The target was a bacterial protein containing a DUF4387 domain.

Target sequence: MATIYQTAKYIRSKSAGPFWFTIDIFCDGPERFAEFKNSKNIRAETFARIYGAEPDQVKLFFVPDINVIKISIPRKNPQGYRYEKDMHGGQQYTLILDVEL

Starting nanobody sequence: QVQLQESGGGLVEAGGSLRLSCLGSGLISDFLAVGWFRQAPGKEREFVASIMKIGGRTNYADSVKGRFTISRDNAKNTVYLQMSSLKPEDTAVYYCAGAEDIFRTVWGQGTQVTVSS

The two are predicted to dock like this:
């Protein structure tokens, strides 16, 4: 079974306001995007379990015009608004790499 | 448009207590999260405490754990920050923030807390 890491072109995470972070999964074309959209495992419950959140706190956005899936997840330890080096917020995506589609 | 107003700040001696209140012009229970942040002179704004709408999960900065408690009273449409064992290092302007959605945050104007030694 293919994983998120094997299927995505590029993955990043970043802060979204003071209470959430997002993971963006960039797909190389609409065929790869459709693999995510049609997957039984690419759903709020999957990511909620990984990050210790409730499923209704997680939002998935499928953006076909740019072949991106956006996942918004509550931060367990919110930090105040600031511009900072991406090394602290940019590694959250590593926990989803082995999720199978 | 929902607005947030903090109250309860003031001057207090070290070791004392204060309770801050955050009142919304709309329903505070509609925010996905409500939190307290503070900014001391010459420093960046820092996280203090938060409470989530669903599950009521609370989080605290390490510097305030065990001394501060965040709570929500939906009947009074208010989020509180109970501050105890106050230290001069807690001196700051305290801001309430509420997330109307993941990308939209409402901030209050702030209330000054000054802890004298």
């Amino acid at each position: 079974m293919a994983t998120i890491y094997q299927t995505a072109k590029y993955i990043r995470s970043k802060s979204a306001g003071p209470f959430w972070f997002t993971i963006d999964i960039f797909c190389d074309g609409p065929e790869r995007f459709a693999e995510f959209k049609n997957s039984k495992n690419i759903r709020a419950e999957t990511f909620a379990r990984i990050y210790g959140a409730e499923p209704d706190q997680v939002k998935l956005f499928f953006v076909p015009d740019i072949n991106v899936i956006k996942i918004s997840i509550p931060r367990k330890n919110p930090q105040g608004y600031r511009y900072e080096k991406d090394m602290h917020g940019g590694q959250q995506y590593t926990l989803i790499l082995d999720v199978e589609l | 448009q929902v607005q947030l107003q903090e109250s309860g700040g003031g001057l207090v001696e070290a070791g004392g207590s204060l309770r801050l209140s955050c009142l919304g012009s709309g329903l505070i229970s509609d925010f996905l999260a409500v939190g307290w942040f503070r900014q001391a002179p010459g420093k960046e704004r820092e996280f203090v405490a938060s409470i989530m709408k669903i599950g009521g999960r609370t989080n605290y900065a390490d510097s305030v754990k065990g001394r501060f408690t965040i709570s929500r009273d939906n009947a009074k449409n208010t989020v509180y920050l109970q501050m105890s064992s106050l230290k001069p290092e807690d001196t700051a302007v305290y801001y309430c923030a509420g997330a109307e959605d993941i990308f939209r945050t409402v901030w209050g104007q702030g209330t000054q807390v000054t802890v004298s030694s």

The site centered on the target's Pro18 and Phe19, in a loop, and Trp20, on a strand. Around them lay strand residues Lys59 and Ser72, helical residues Asp56 and Gln57, and a loop carrying Pro78. The nanobody met this surface with its three binding loops, CDR1 to CDR3, and part of its framework. Residues are numbered sequentially along each chain, without an antibody scheme. All structures and outcomes here were computed predictions, plausible but untested by experiment.

## Variant 1: position 52

Changing methionine 52 to serine essentially left predicted binding as it was. In CDR2, Met52 had rested against the target's Pro74, whereas serine found no lasting partner. Framework Glu44 picked up a contact with the target's Tyr81. The starting design remained the baseline, the best design so far.

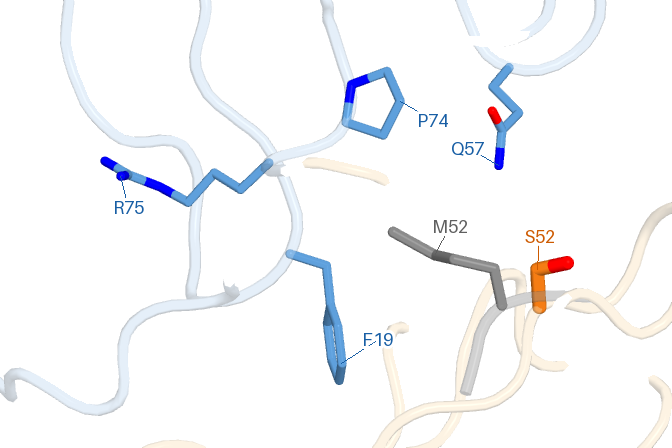
Methionine 52 (gray) to serine (orange), with the target's Phe19, Gln57, Pro74 and Arg75 in blue. Here and below, any dashes link polar atoms that lie close in one sampled model; the discussion ignores those that don't recur across predictions.

## Variant 2: position 57

The variant taking arginine 57 to lysine matched the baseline in modelled binding and was not kept. This CDR2 arginine had hydrogen-bonded to the backbone of the target's Gly52. Lysine preserved the charge but only grazed that residue, suggesting that the bond contributed little.

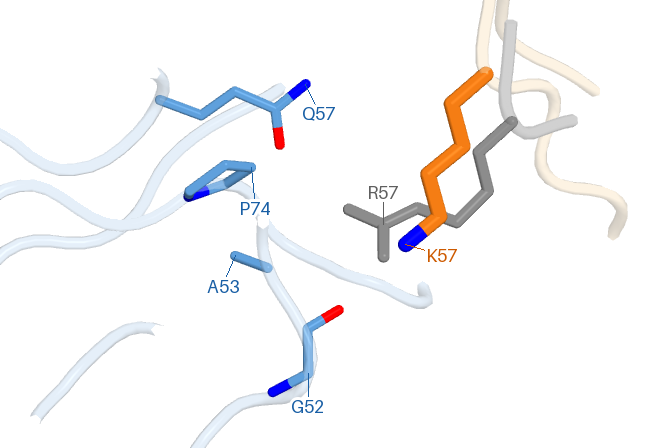
Arginine 57 to lysine, near the target's Gly52, Ala53 and Gln57.

## Variant 3: position 105

For threonine 105 to serine, the computed verdict was neutral, and the baseline stood. Both side chains lay against the target's Pro18, so threonine's extra methyl group seemed dispensable at this CDR3 position. Elsewhere, the binder's Arg57 gained a salt bridge with the target's Glu54.

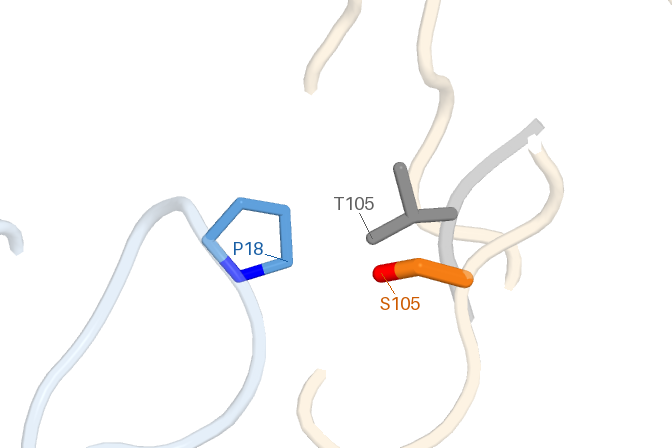
Threonine 105 to serine, beside the target's Pro18.

## Variant 4: position 54

Editing isoleucine 54 to valine was expected to leave the binder holding the target about as tightly. The shorter CDR2 residue still touched the target's Asp56, although a backbone hydrogen bond to the target's Gln57 disappeared. Isoleucine was retained.

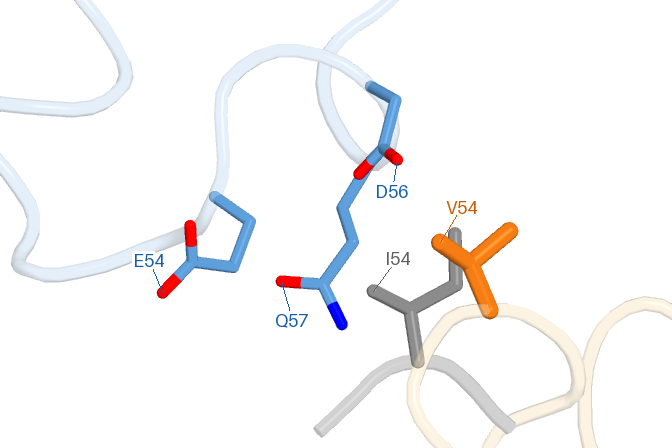
Isoleucine 54 to valine, with the target's Glu54, Asp56 and Gln57.

## Variant 5: positions 52 and 105

With methionine 52 changed to leucine and threonine 105 to aspartate, the binder was predicted to bind worse. The original residues had contacted the target's Pro74 and Pro18, respectively, but the variant could not be placed reliably on the target. A charge beside the nonpolar Pro18 ring may have been costly, though neither edit was isolated. Both were dropped.

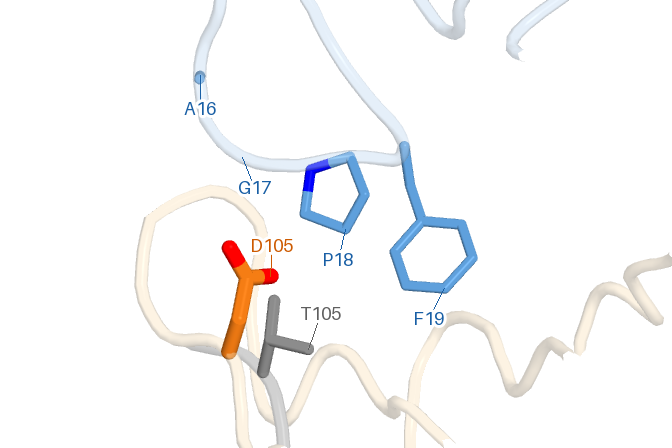
Threonine 105 to aspartate, near the target's Gly17, Pro18 and Phe19.

## Variant 6: position 105

Next came threonine 105 to leucine, and the prediction was reduced binding. No dependable arrangement of the complex emerged, and threonine stayed. Since serine had been tolerated, the space beside the target's Pro18 perhaps suited a small, uncharged polar residue better than a larger hydrocarbon.

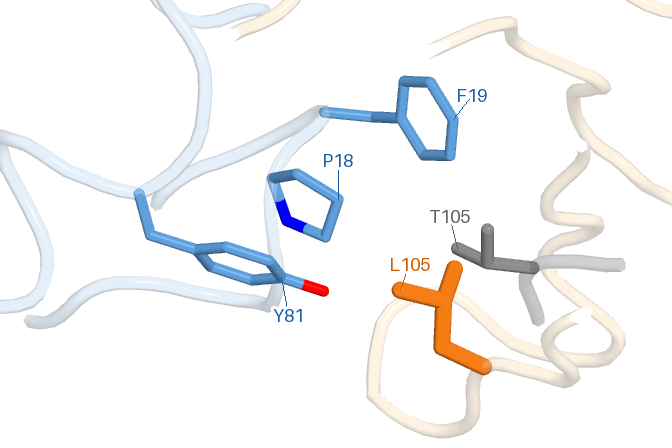
Threonine 105 to leucine, with the target's Pro18, Phe19 and Tyr81.

## Variant 7: positions 57 and 102

Changing arginine 57 to isoleucine and isoleucine 102 to valine did little to predicted binding. The binder's residue 57 traded its hydrogen bond to the target's Gly52 for packing against Glu54. In CDR3, Val102 still met the target's Trp20 and Ser72 but no longer reached Lys59. Neither edit was carried forward.

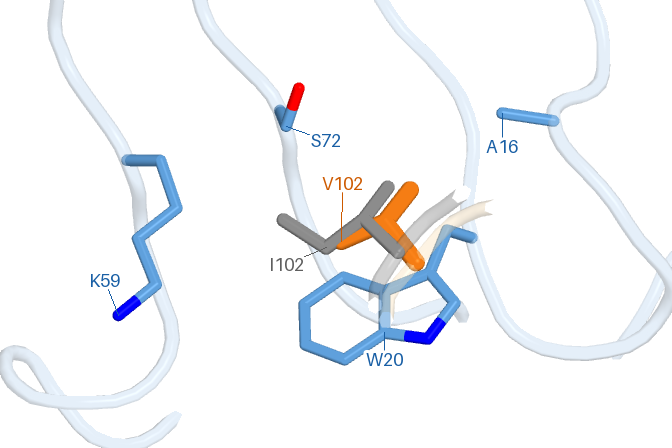
Isoleucine 102 to valine, among the target's Trp20, Lys59 and Ser72.

## Variant 8: positions 57 and 101

The pairing of arginine 57 to leucine with aspartate 101 to valine underperformed the baseline in modelled binding and was set aside. Arg57 had bonded to the target's Gly52, while Asp101 in CDR3 had only brushed the target's Trp20. The variant's placement was too uncertain for contacts to explain the decline.

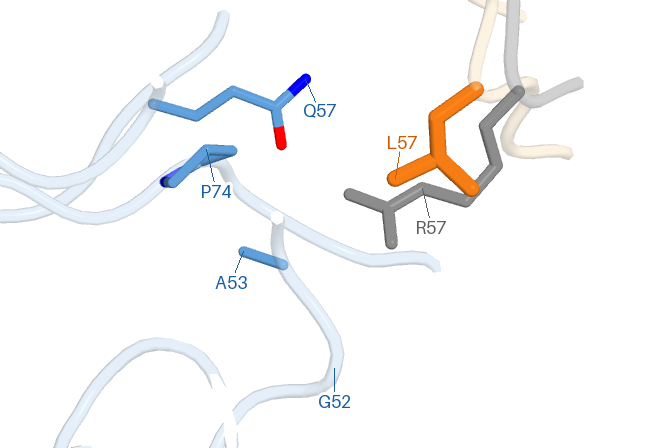
Arginine 57 to leucine, near the target's Gly52, Ala53 and Gln57.

## Variant 9: positions 33 and 102

For alanine 33 to serine with isoleucine 102 to histidine, the computed verdict was stronger binding, and both edits entered the baseline. His102 kept isoleucine's contacts with the target's Trp20, Lys59 and Ser72, reached Phe61 as well, and hydrogen-bonded to Ser72. A flat ring bearing polar nitrogens plausibly suited this mixture of aromatic and hydroxyl groups, although this variant could not divide the credit between the edits.

In CDR1, Ser33 stayed on the target's Phe19 but lost Trp20. Framework Phe37 gained the target's Pro78 and Gln79, and framework Glu44 gained its Tyr81. Meanwhile, the binder's Ser50 eased away from the target's Phe19, and the binder's Phe103 left the target's Ala16 and Thr22.

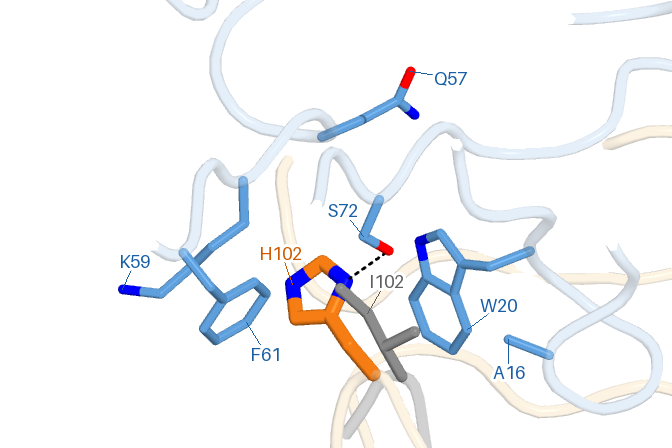
Isoleucine 102 to histidine, among the target's Trp20, Lys59, Phe61 and Ser72.

## Variant 10: position 99

Editing alanine 99 to threonine was expected to leave the binder holding the target far less tightly. This CDR3 alanine had sat against the target's Phe19, and with threonine no trustworthy binding geometry was found. There was probably too little room for a branched side chain. Alanine was kept.

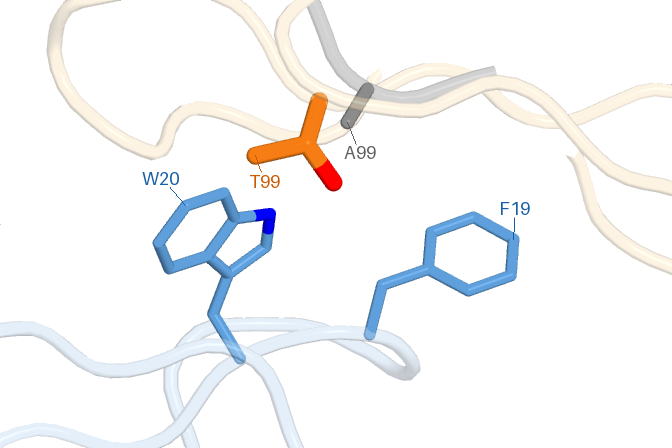
Alanine 99 to threonine, beside the target's Phe19 and Trp20.

## Variant 11: position 50

With serine 50 changed to valine, the binder was predicted to bind better. Serine in CDR2 had only skimmed the target's Phe19 and Pro78, whereas valine packed against both, probably filling a nonpolar gap between their rings. New hydrogen bonds also joined the binder's Leu32 backbone, Asn59 and Asp101 backbone to the target's Gln57, Asn77 and Trp20, respectively. The binder's Phe103 lost contact with the target's Lys70. Val50 joined the baseline.

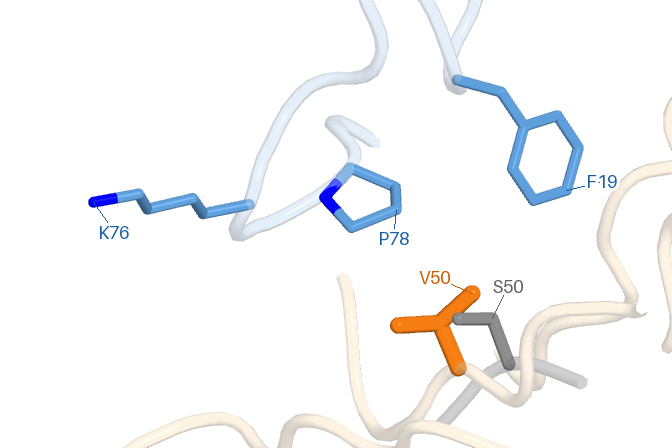
Serine 50 to valine, with the target's Phe19, Lys76 and Pro78.

## Variant 12: positions 33 and 54

Changing serine 33 to isoleucine and isoleucine 54 to valine reduced predicted binding, so neither was kept. Ile33 touched the target's Trp20 as well as Phe19, and Val54 stayed on the target's Asp56. However, the binder's Leu32 lost its backbone bond to the target's Gln57, and the binder's Arg57 left the target's Glu54. Val54 had been neutral on an earlier baseline, making bulk at position 33 the likelier cause.

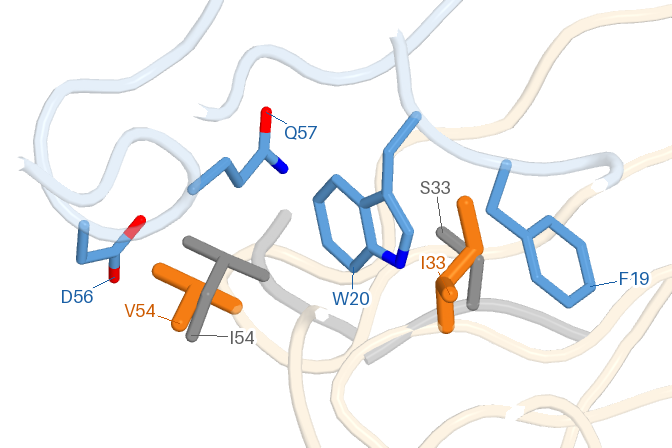
Serine 33 to isoleucine and isoleucine 54 to valine, with the target's Phe19, Trp20, Asp56 and Gln57.

## Variant 13: position 53

The variant taking lysine 53 to asparagine drew level with the baseline in modelled binding. Either residue made only glancing contact with the target's Gln57, so this CDR2 position appeared peripheral. Lysine remained.

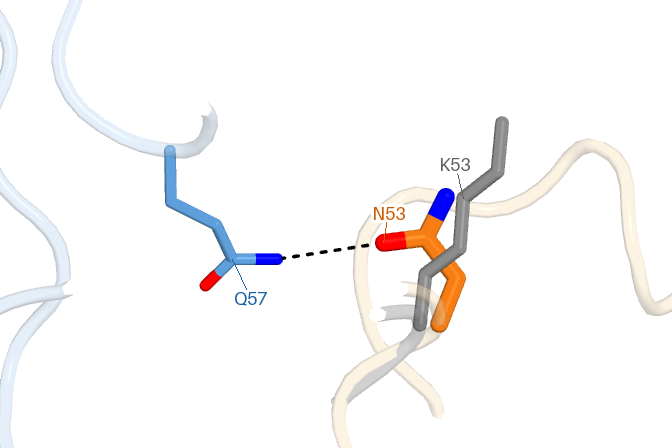
Lysine 53 to asparagine, near the target's Gln57.

## Variant 14: positions 52 and 56

For methionine 52 to serine with glycine 56 to proline, the computed verdict was stronger binding, and the pair was carried forward. The contacts did not explain the gain. Ser52 scarcely reached the target's Gln57, where methionine had packed, and neither residue at 56 had a steady partner. The binder's Arg57 also lost a salt bridge with the target's Glu54. Proline may have stiffened CDR2 in a useful shape, but it was never tried alone.

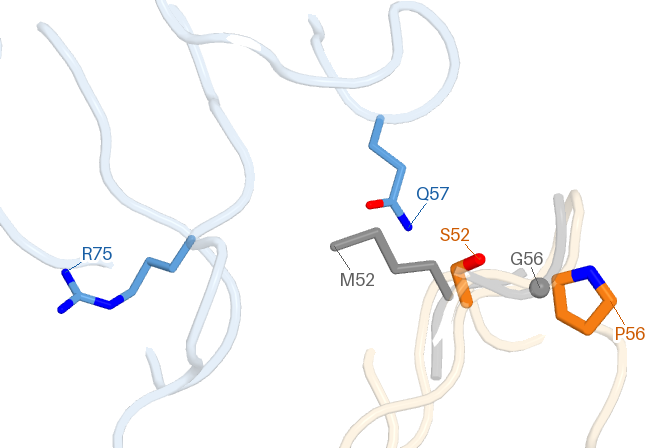
Methionine 52 to serine and glycine 56 to proline, with the target's Gln57 and Arg75.

## Variant 15: positions 59 and 102

Editing asparagine 59 to histidine and histidine 102 to tyrosine was expected to loosen binding greatly, and both were discarded. Asn59 in CDR2 had hydrogen-bonded to the target's Lys76 backbone and Asn77, while His59 merely grazed Asn77. Tyr102 preserved histidine's packing but lacked its bond to the target's Ser72. The binder's Leu32 and Ser33 also lost their bonds to the target's Gln57, and framework Phe37 left the target's Pro78. Either edit could have contributed.

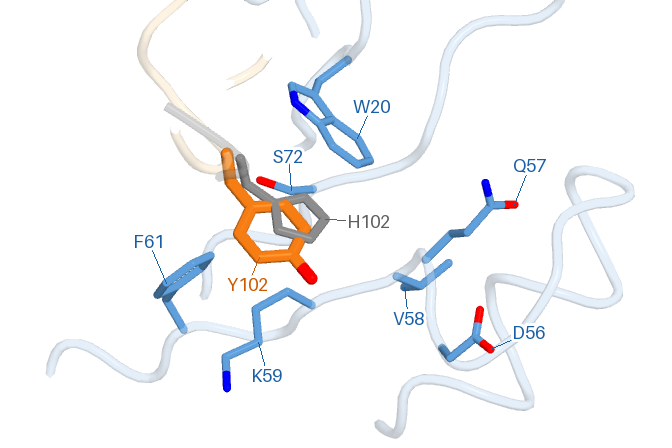
Histidine 102 to tyrosine, among the target's Trp20, Lys59, Phe61 and Ser72.

## Variant 16: position 102

With histidine 102 returned to isoleucine, the binder was predicted to bind far worse. Isoleucine still touched the target's Trp20, Lys59 and Ser72 but gave up the Phe61 contact and the Ser72 hydrogen bond. The CDR1 bonds to the target's Gln57 vanished too, as did packing between the binder's Ile54 and the target's Asp56. Contacts regained by the binder's Arg57 and Phe103 did not compensate. This single edit isolated the value of His102, which stayed.

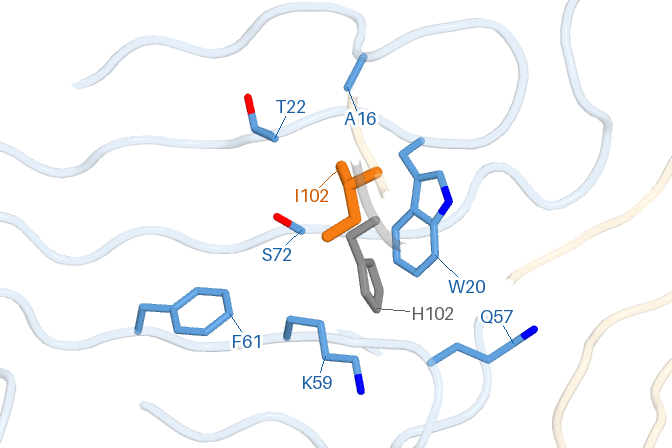
Histidine 102 to isoleucine, with the target's Trp20, Lys59, Phe61 and Ser72.

## Variant 17: positions 57 and 59

Next came arginine 57 to tyrosine with asparagine 59 to tryptophan, and the prediction was reduced binding. Tyr57 hydrogen-bonded to the target's Glu54 but lacked arginine's salt bridge with Asp56. Trp59 lay against the target's Lys76 and Asn77, exchanging the hydrogen bonds there for one to the Arg75 backbone. The CDR1 bonds to the target's Gln57 were lost, along with framework packing on its Pro78. The large rings may have shifted the binder, and the baseline stood.

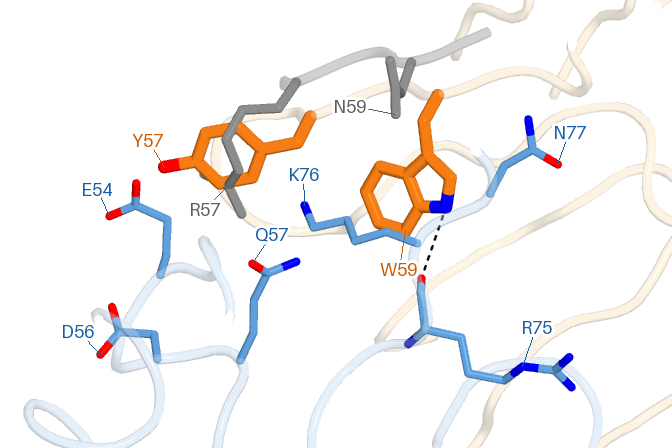
Asparagine 59 to tryptophan and arginine 57 to tyrosine, with the target's Glu54, Asp56, Arg75, Lys76 and Asn77.

## Variant 18: positions 102 and 105

Changing histidine 102 to valine and threonine 105 to aspartate sharply reduced predicted binding. Val102 lacked the contact with the target's Phe61 and the bond to Ser72, while Asp105 kept the target's Pro18 but lost Phe19. The binder's Asp101 also lost its backbone bond to the target's Trp20. Earlier variants cast suspicion on both edits, and neither was adopted.

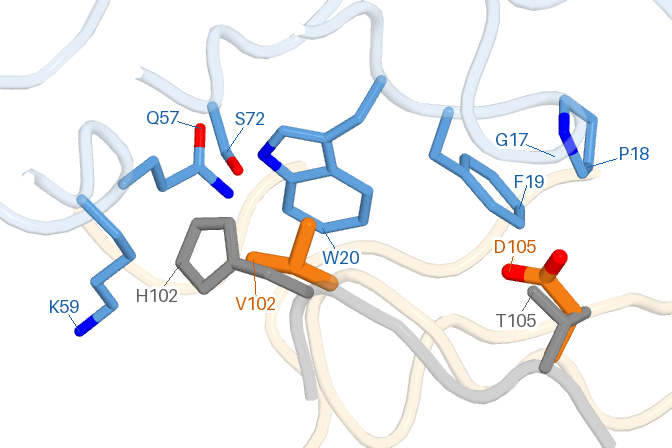
Histidine 102 to valine and threonine 105 to aspartate, with the target's Pro18, Phe19, Trp20 and Ser72.

## What the predictions favored

The best design was variant 14, which carried alanine 33 to serine, serine 50 to valine, methionine 52 to serine, glycine 56 to proline and isoleucine 102 to histidine. Its predicted binding was far better than the starting design's, although its modelled interface was only moderately certain.

Final nanobody sequence: QVQLQESGGGLVEAGGSLRLSCLGSGLISDFLSVGWFRQAPGKEREFVAVISKIGPRTNYADSVKGRFTISRDNAKNTVYLQMSSLKPEDTAVYYCAGAEDHFRTVWGQGTQVTVSS

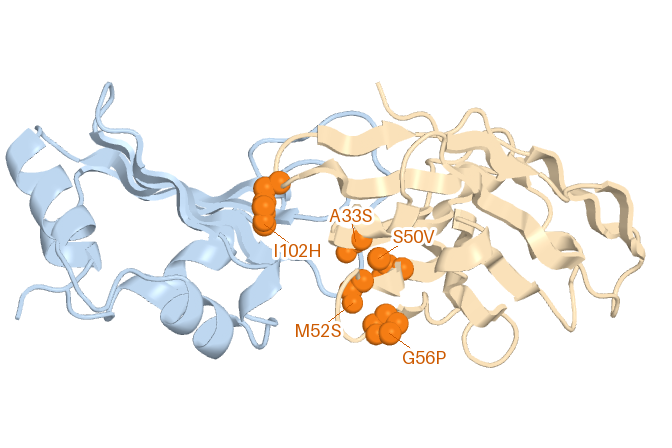
The whole final complex, with the target pale blue, the binder pale orange and side chains that differ from the start as orange spheres.

The predictions favored a close, largely nonpolar cover over the target's Pro18, Phe19, Trp20 and Pro78. The binder supplied it with framework Phe37 and Phe47, valine at 50, and small residues at 33, 99 and 105. Histidine was strongly preferred at 102, apparently because it could both pack against the target's aromatic rings and bond to its Ser72.

Around this core, the favored design had hydrogen bonds from CDR1 to the target's Gln57 and from the binder's Asn59 to the target's Lys76 and Asn77, with serine 52 and proline 56 together in CDR2. Binder positions 53, 54 and 57 tolerated modest changes. The predictions argued against replacing His102 or enlarging residues 99 and 105. Less certainly, because the edits came in pairs, they also disfavored bulk at 33, rings at 59 and a negative charge at 105.